Mutating a nanobody against a copper-binding protein

The surface this nanobody covers is a patch of strands and loops, with exposed methionines, a leucine, a proline and a tyrosine among positively charged side chains and asparagines. It belongs to a copper-binding protein from Pelistega europaea, and the sequence shown may be one domain of that protein.

Target: MKTALLVATASLSAVVYAQQQTTIKGEVRRIDLDKGKIAIKQDAVSDFKLPAMTLMYEVNKGLLNGVKAGDKVKFTATQQNNRYIINEIKVDN

Starting nanobody: DVQLQESGGGLVQAGGSLRLSCAASGSTSEIQIMGWWRQAPGKEREFVARIVNGKYTYLADSVKGRFTISIDSAENTLALQMNRLKPEDTAVYYCFAYYDDNYWGQGTQVTVSS

This is the structural model for those sequences.
Amino acid sequence: MKTALLVATASLSAVVYAQQQTTIKGEVRRIDLDKGKIAIKQDAVSDFKLPAMTLMYEVNKGLLNGVKAGDKVKFTATQQNNRYIINEIKVDN
Amino acid sequence: DVQLQESGGGLVQAGGSLRLSCAASGSTSEIQIMGWWRQAPGKEREFVARIVNGKYTYLADSVKGRFTISIDSAENTLALQMNRLKPEDTAVYYCFAYYDDNYWGQGTQVTVSS
């Protein structure tokens, strides 16, 4: 597929997305499966310009198999405007 | 539930100043992130400033050096001090709070005339 026009648009999208995504370690405090929300206690996240805090993330509930309150986790997340979205999450141990 | 009420908007000449306030009521004890967004006619809502834990601030590049965000701990009231206002700052300004969801005020109009 000769997609020179598509490369330009894909490149812009990838750049914006990559600037907002980071890998974080934390401890799960609360899970709301019905609303797809998870509260994670985390150290400061410089890429999000956030201090140490417990932050509520949006997450697809299909990513939460085997994840429960109290678990130590390693996850990737995106900050997009006022939303904090988990892209991948794994129990760390 | 969290309810947010903005005030302090109005008409001001370019170069002037305004101070917006946002009073938070309801279940506010868990809120750690508050801030301001704005929306000009025909444009998407854009970020202006936020404050975390009452002291960690972040401002949009377009308002750095001109706007200051703070919390009045005595009144549990968010403030936006807007100095050296430009016509481009004309918008509806929305207060927000974030804890388990995004909570928004109804907005207050700021109009900067040239």
């Amino acid at each position: 597929m000769k997609t020179a026009l598509l490369v330009a648009t894909a490149s812009l999208s990838a750049v914006v997305y990559a600037q907002q995504q980071t890998t974080i370690k934390g401890e799960v405090r609360r899970i709301d499966l019905d609303k797809g929300k998870i509260a994670i206690k985390q150290d400061a996240v410089s890429d999000f310009k956030l201090p140490a805090m417990t932050l509520m993330y949006e997450v697809n509930k299909g990513l939460l198999n085997g994840v429960k309150a109290g678990d130590k986790v390693k996850f990737t997340a995106t900050q997009q405007n006022n939303r904090y979205i988990i892209n991948e999450i794994k129990v760390d141990n | 539930d969290v309810q947010l009420q903005e005030s302090g908007g109005g008409l001001v000449q370019a170069g002037g100043s305004l101070r917006l306030s946002c009073a938070a009521s309801g279940s506010t004890s868990e809120i750690q992130i508050m801030g301001w967004w704005r929306q000009a006619p025909g444009k998407e809502r854009e970020f202006v400033a936020r404050i975390v834990n009452g002291k960690y601030t972040y401002l949009a590049d377009s308002v750095k050096g001109r706007f200051t965000i703070s919390i009045d701990s005595a009144e549990n009231t968010l403030a936006l001090q807007m100095n050296r206002l430009k016509p481009e700052d004309t918008a509806v300004y929305y207060c927000f709070a974030y804890y388990d969801d995004n909570y928004w005020g109804q907005g207050t109009q700021v109009t900067v005339s040239s």

All structures and outcomes here come from computation, and none from a laboratory measurement. Residues are numbered sequentially along each chain, and mutations are always in the nanobody. Each mutant is made from the template, the best design so far, and compared with it.

What happens with Y98E, in CDR3? It is predicted to weaken binding severely. The nanobody's Y98 lies against target L55, M56 and Y84 and hydrogen-bonds to the M56 backbone, whereas the mutant cannot be placed on the target with confidence. Glutamate probably fails because it puts a charge where a broad ring covered nonpolar surface. The starting design remains the template.

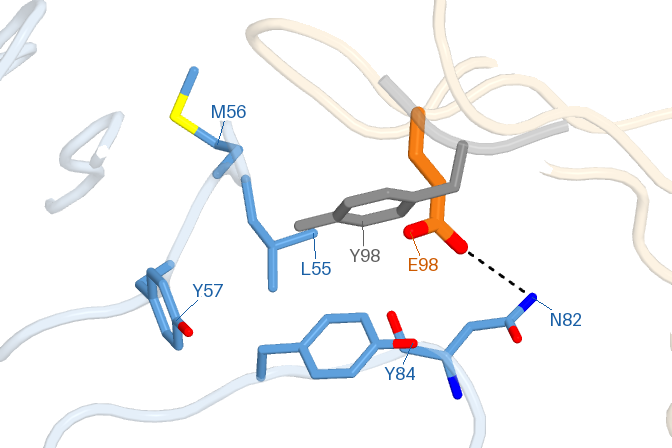
Y98E near target L55, M56 and Y84, with the old side chain gray, the new one orange and target residues blue. Here and below, any dashes link polar atoms that lie close in one sampled model; the discussion ignores those that don't recur across predictions.

How does Y58R, in CDR2, fare? It is expected to hurt, so the template stands. The tyrosine rests against target K49, which arginine only grazes. Two CDR3 hydrogen bonds also disappear, from Y99 to target R30 and from N102 to the backbone of target N82. An aromatic ring likely makes a better neighbor for lysine than another positive charge does.

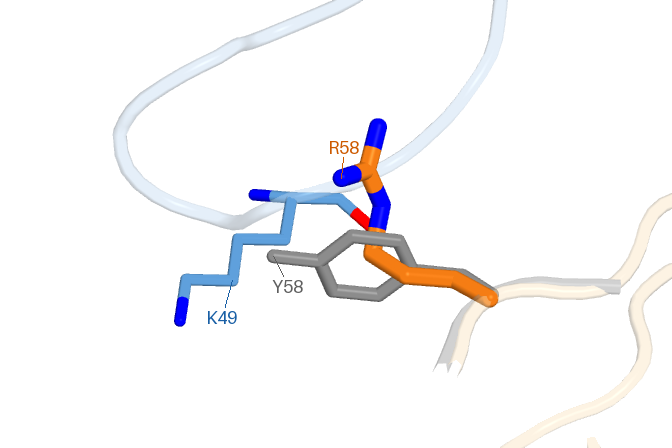
Y58R beside target K49, with the old binder overlaid on the new pose.

What about R50K, also in CDR2? This mutation is predicted to strengthen binding. Lysine keeps arginine's hydrogen bonds to the backbone of target F48 and K49 and also packs against K49. The nanobody's Y58 gains contact with target L50 and P51, although its I33 leaves target M53. The slimmer side chain may let the surfaces settle closer while still donating hydrogen bonds. R50K joins the template.

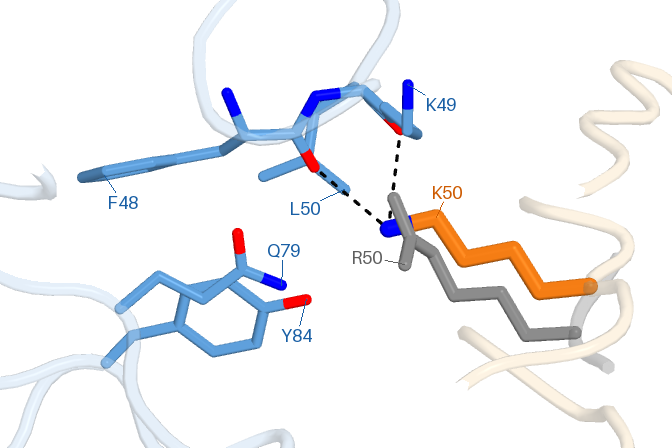
R50K with target F48, K49 and L50.

Does Q32V, in CDR1, make a difference? It is predicted to be neutral and is not kept. In the template, glutamine touches target M53 and hydrogen-bonds to the backbone of target T54. Valine retains only the M53 contact, which suggests that the hydrogen bond adds little, or that nonpolar packing makes up for it.

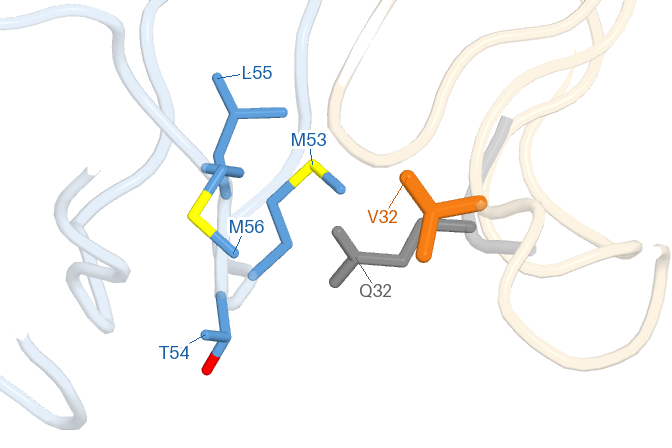
Q32V beside target M53 and T54.

What comes of Q32N + V52L + Y98F? The mutant is less likely to bind, by the model, and is set aside. It sits differently on the target. N32 loses glutamine's hold on target M53 and T54, and L52 in CDR2 loses valine's packing on target P51 and M53. F98 lies against target T54, L55 and M56, without tyrosine's backbone hydrogen bond or its contact with target Y84. Each change looks conservative, and the loss cannot be assigned to any one.

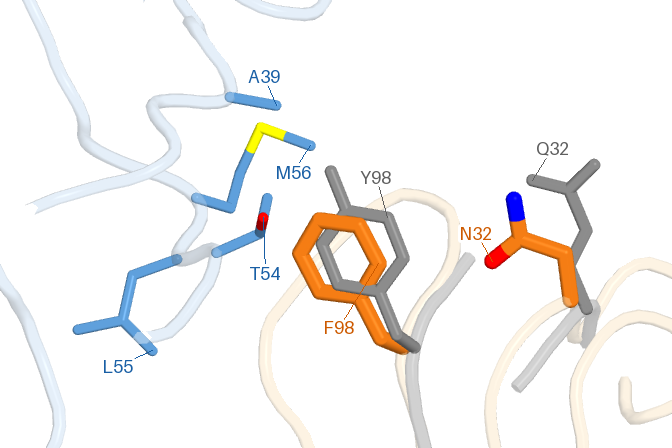
Y98F and Q32N near target T54, L55 and M56, with the old binder overlaid on the new pose.

How does Q32Y do? It is predicted to diminish binding, leaving the template unchanged. Tyrosine touches target M53 but gives up the hydrogen bond to the target T54 backbone. Valine did the same at no apparent cost, so the contacts do not explain the difference. The larger ring may fit awkwardly in this template.

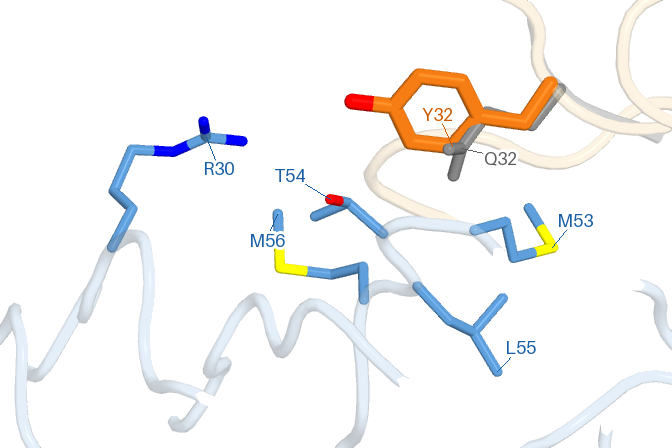
Q32Y near target M53, T54 and L55.

What is the effect of Y58M + F96Y + D101N? The combination is predicted to be strongly deleterious and is dropped. In the template, Y58 spans target K49, L50 and P51, while in CDR3, F96 packs against target N82 and D101 just reaches target K37. The mutant has no reliable placement. Losing the ring at 58 is a plausible cause, but the added hydroxyl at 96 or the lost charge at 101 could also matter.

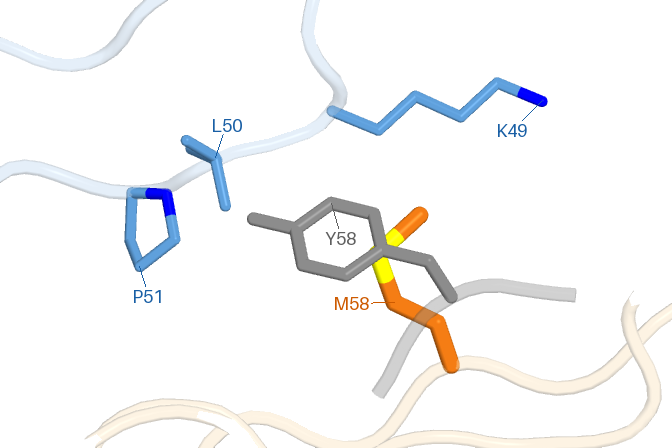
Y58M beside target K49, L50 and P51.

Where does K50H + Y98L + Y99S lead? It is expected to hurt a great deal, and the template stays. No dependable complex is predicted. Histidine may be too short to reach the backbone of target F48 and K49 as lysine does, and leucine lacks the ring and hydroxyl that Y98 offers target L55, Y84 and M56. Y99 only brushes target M56. The individual costs cannot be separated.

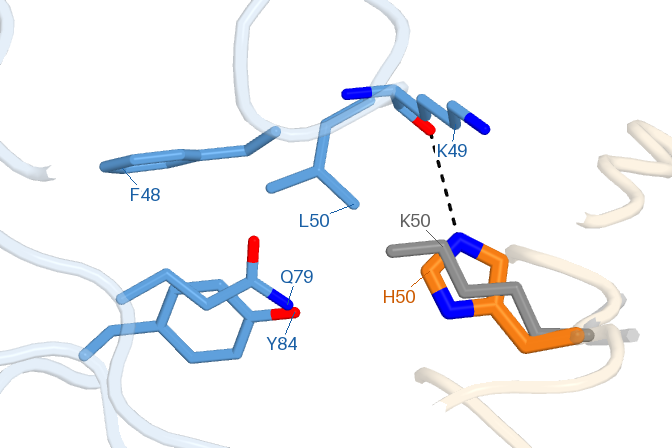
K50H with target F48, K49 and L50.

And I33T, in CDR1? The model makes this mutant far less likely to bind, and it is discarded. In the template, isoleucine packs against target Y84, but with threonine the nanobody finds no convincing position. Threonine is also branched, yet smaller and polar, so this spot probably needs nonpolar bulk, either to meet the target or to support the nanobody's own loops.

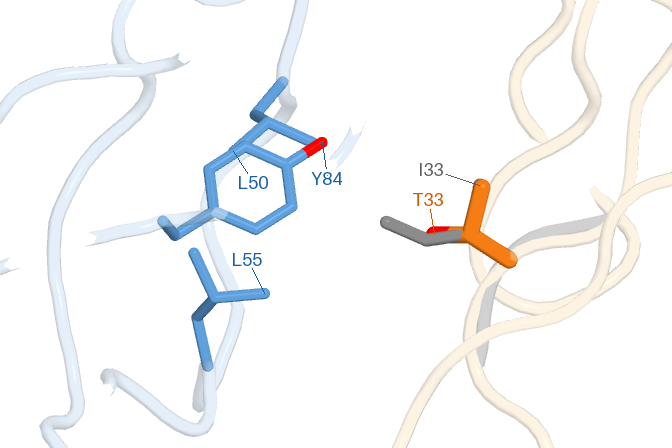
I33T near target L50, L55 and Y84, with the mutant overlaid on the earlier design's pose.

What does Q32D + Y98Q + N102S do? It is predicted to weaken binding greatly and is not carried forward. D32 only skims target M53 and T54. Q98 still touches target Y84, but leaves L55 and hydrogen-bonds to the backbone of target N82 instead of M56. S102 in CDR3 keeps a hydrogen bond to N82 but loses asparagine's packing and backbone bond there. Together, these polar replacements seem to leave the target's nonpolar patch poorly covered.

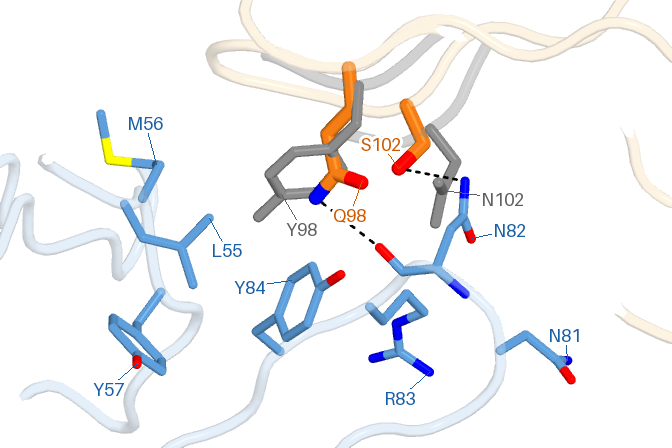
Y98Q and N102S near target L55, M56, N82 and Y84.

How does V52K turn out? A large drop in binding is predicted, so valine stays. It sits against target P51 and M53, and the lysine mutant yields no trustworthy complex. A long, charged side chain is likely a poor match for this close, nonpolar contact.

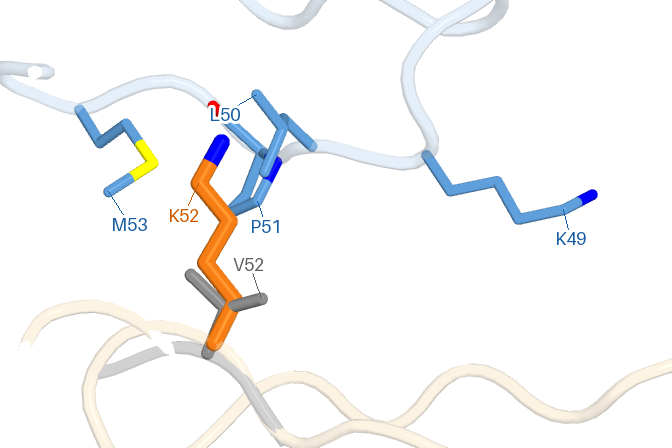
V52K near target P51 and M53, with the mutant overlaid on the earlier design's pose.

What follows from Q32Y + Y99G + N102G? This set is predicted to boost binding. Y32 now packs against target M53 and L55 and hydrogen-bonds to the backbone of M56 instead of T54. G99, like the tyrosine before it, hardly meets target M56, and G102 gives up asparagine's hydrogen bonds to target N82. Elsewhere, Y98 gains contact with N82, and D100 and D101 form salt bridges with target R30 and K37, respectively.

Since Q32Y alone was predicted to hurt the same template, the gain needs at least one of the glycines. They may give CDR3 the room or flexibility to settle differently. All three mutations enter the template.

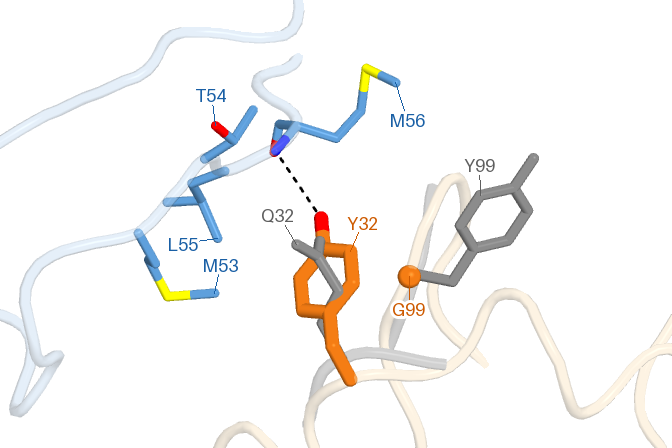
Q32Y and Y99G near target M53, T54, L55 and M56.

What about Y58D + Y98R + D101S? Binding is predicted to diminish sharply, and the template is retained. D58 touches target K49 but no longer L50 or P51, and the nanobody's F47 loses K49. R98 hydrogen-bonds to the backbone of target M56 and N82 and still packs against N82 and Y84, but leaves L55. S101 reduces the salt bridge with target K37 to a hydrogen bond. The new polar contacts apparently cannot repay these combined losses.

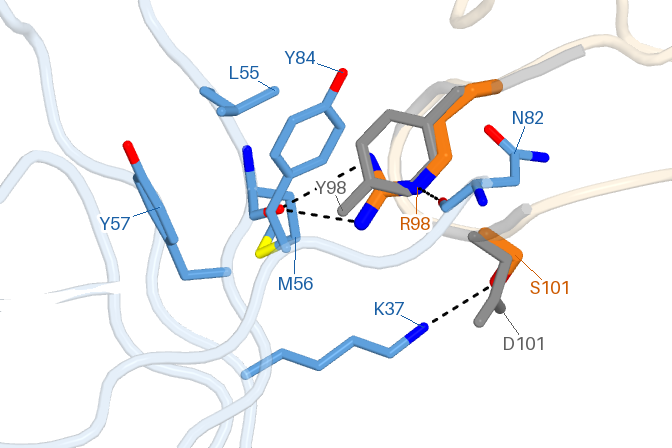
Y98R and D101S near target K37, M56, N82 and Y84.

How does I33V + G102S + Y103L fare? It is expected to hurt badly and is left behind. In the template, I33 only lightly touches target L50, L55 and Y84, while G102 and Y103 in CDR3 graze target N82. Such faint contacts do not explain why the mutant has no confident placement. These residues may matter more for shaping the nanobody's loops.

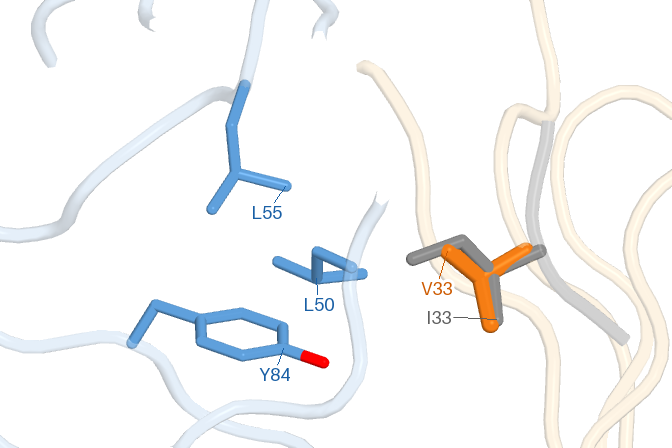
I33V near target L50, L55 and Y84.

What happens with D100R? The prediction is essentially no change in binding, and aspartate stays. Arginine replaces the salt bridge to target R30 with a close approach of like charges and loses the packing on target M56. However, its backbone keeps the hydrogen bond to target K37, and the backbone of the nanobody's A97 gains one to target N82. Either the salt bridge is worth little or the new bond offsets its loss.

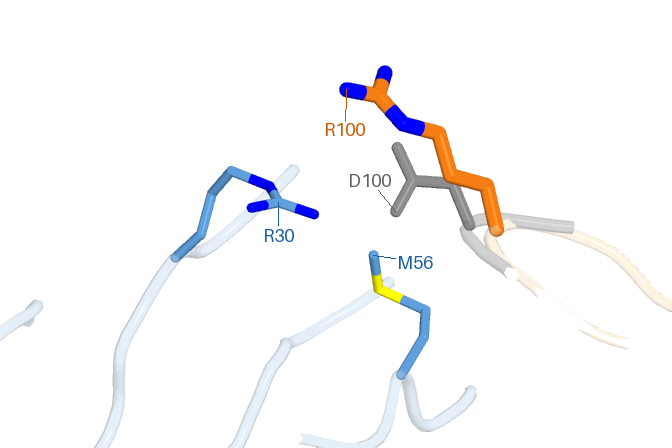
D100R beside target R30 and M56.

What is the result of Y32F + Y58M + G102S? The mutant is much less likely to bind, by the model, and the template holds. No reliable complex emerges. Phenylalanine lacks the hydroxyl that probably links Y32 to the target M56 backbone, methionine removes the ring lying over target K49, L50 and P51, and serine restricts the loop beside target N82. Y58M and G102S each appeared in another heavily penalized mutant, but neither is tested alone.

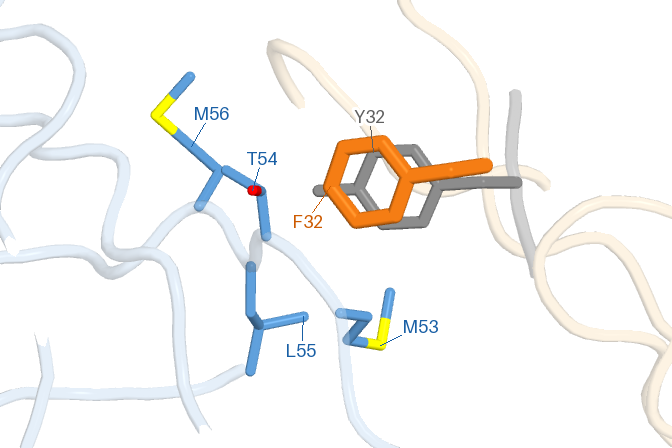
Y32F near target M53, L55 and M56.

How does F96M do? It is predicted to be beneficial and joins the template. Methionine packs against target N82 just as phenylalanine did, so the contacts do not account for the gain. A flexible nonpolar chain may simply fit this space more comfortably than a rigid ring.

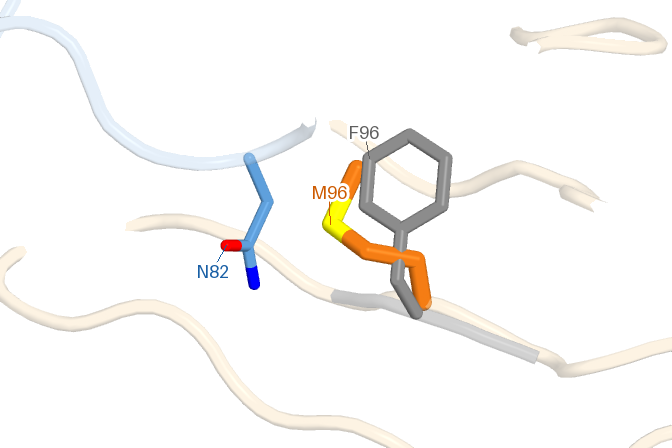
F96M beside target N82.

The best design overall carries Q32Y + R50K + F96M + Y99G + N102G. It has a confidently modelled interface and is predicted to bind far better than the starting nanobody.

Final nanobody: DVQLQESGGGLVQAGGSLRLSCAASGSTSEIYIMGWWRQAPGKEREFVAKIVNGKYTYLADSVKGRFTISIDSAENTLALQMNRLKPEDTAVYYCMAYGDDGYWGQGTQVTVSS

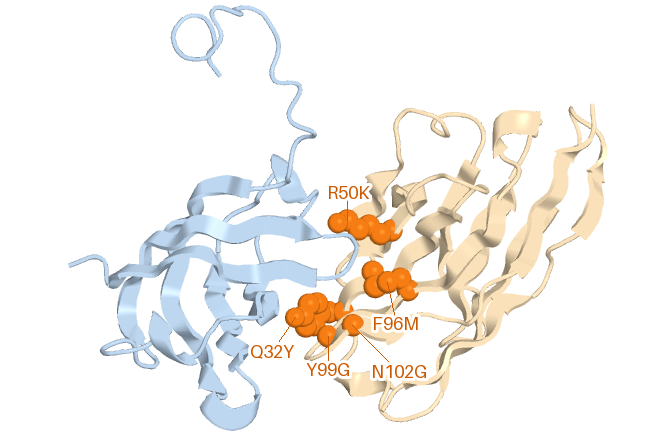
The whole final complex, with the target pale blue, the binder pale orange and side chains that differ from the start as orange spheres.

For this target, the predictions favor covering nonpolar surface while hydrogen-bonding to exposed backbone. The nanobody's Y98 does both, lying against target L55 and Y84 and bonding to the M56 backbone. In CDR2, the favored residues are lysine at 50 for the backbone of target F48 and K49, a compact valine at 52 for target P51 and M53, and tyrosine at 58 across target K49, L50 and P51. Position 33 is best left as isoleucine, and position 96 prefers methionine to phenylalanine beside target N82.

Tyrosine at 32, covering target M53, is favored only in company with the glycines at 99 and 102, whose separate roles are unresolved. Aspartates at 100 and 101 pair with target R30 and K37, though the charge at 100 appears dispensable. The predictions argue against charged side chains at 52, 58 and 98, against a small polar one at 33, and against trading the tyrosines' broad packing for extra polar contacts.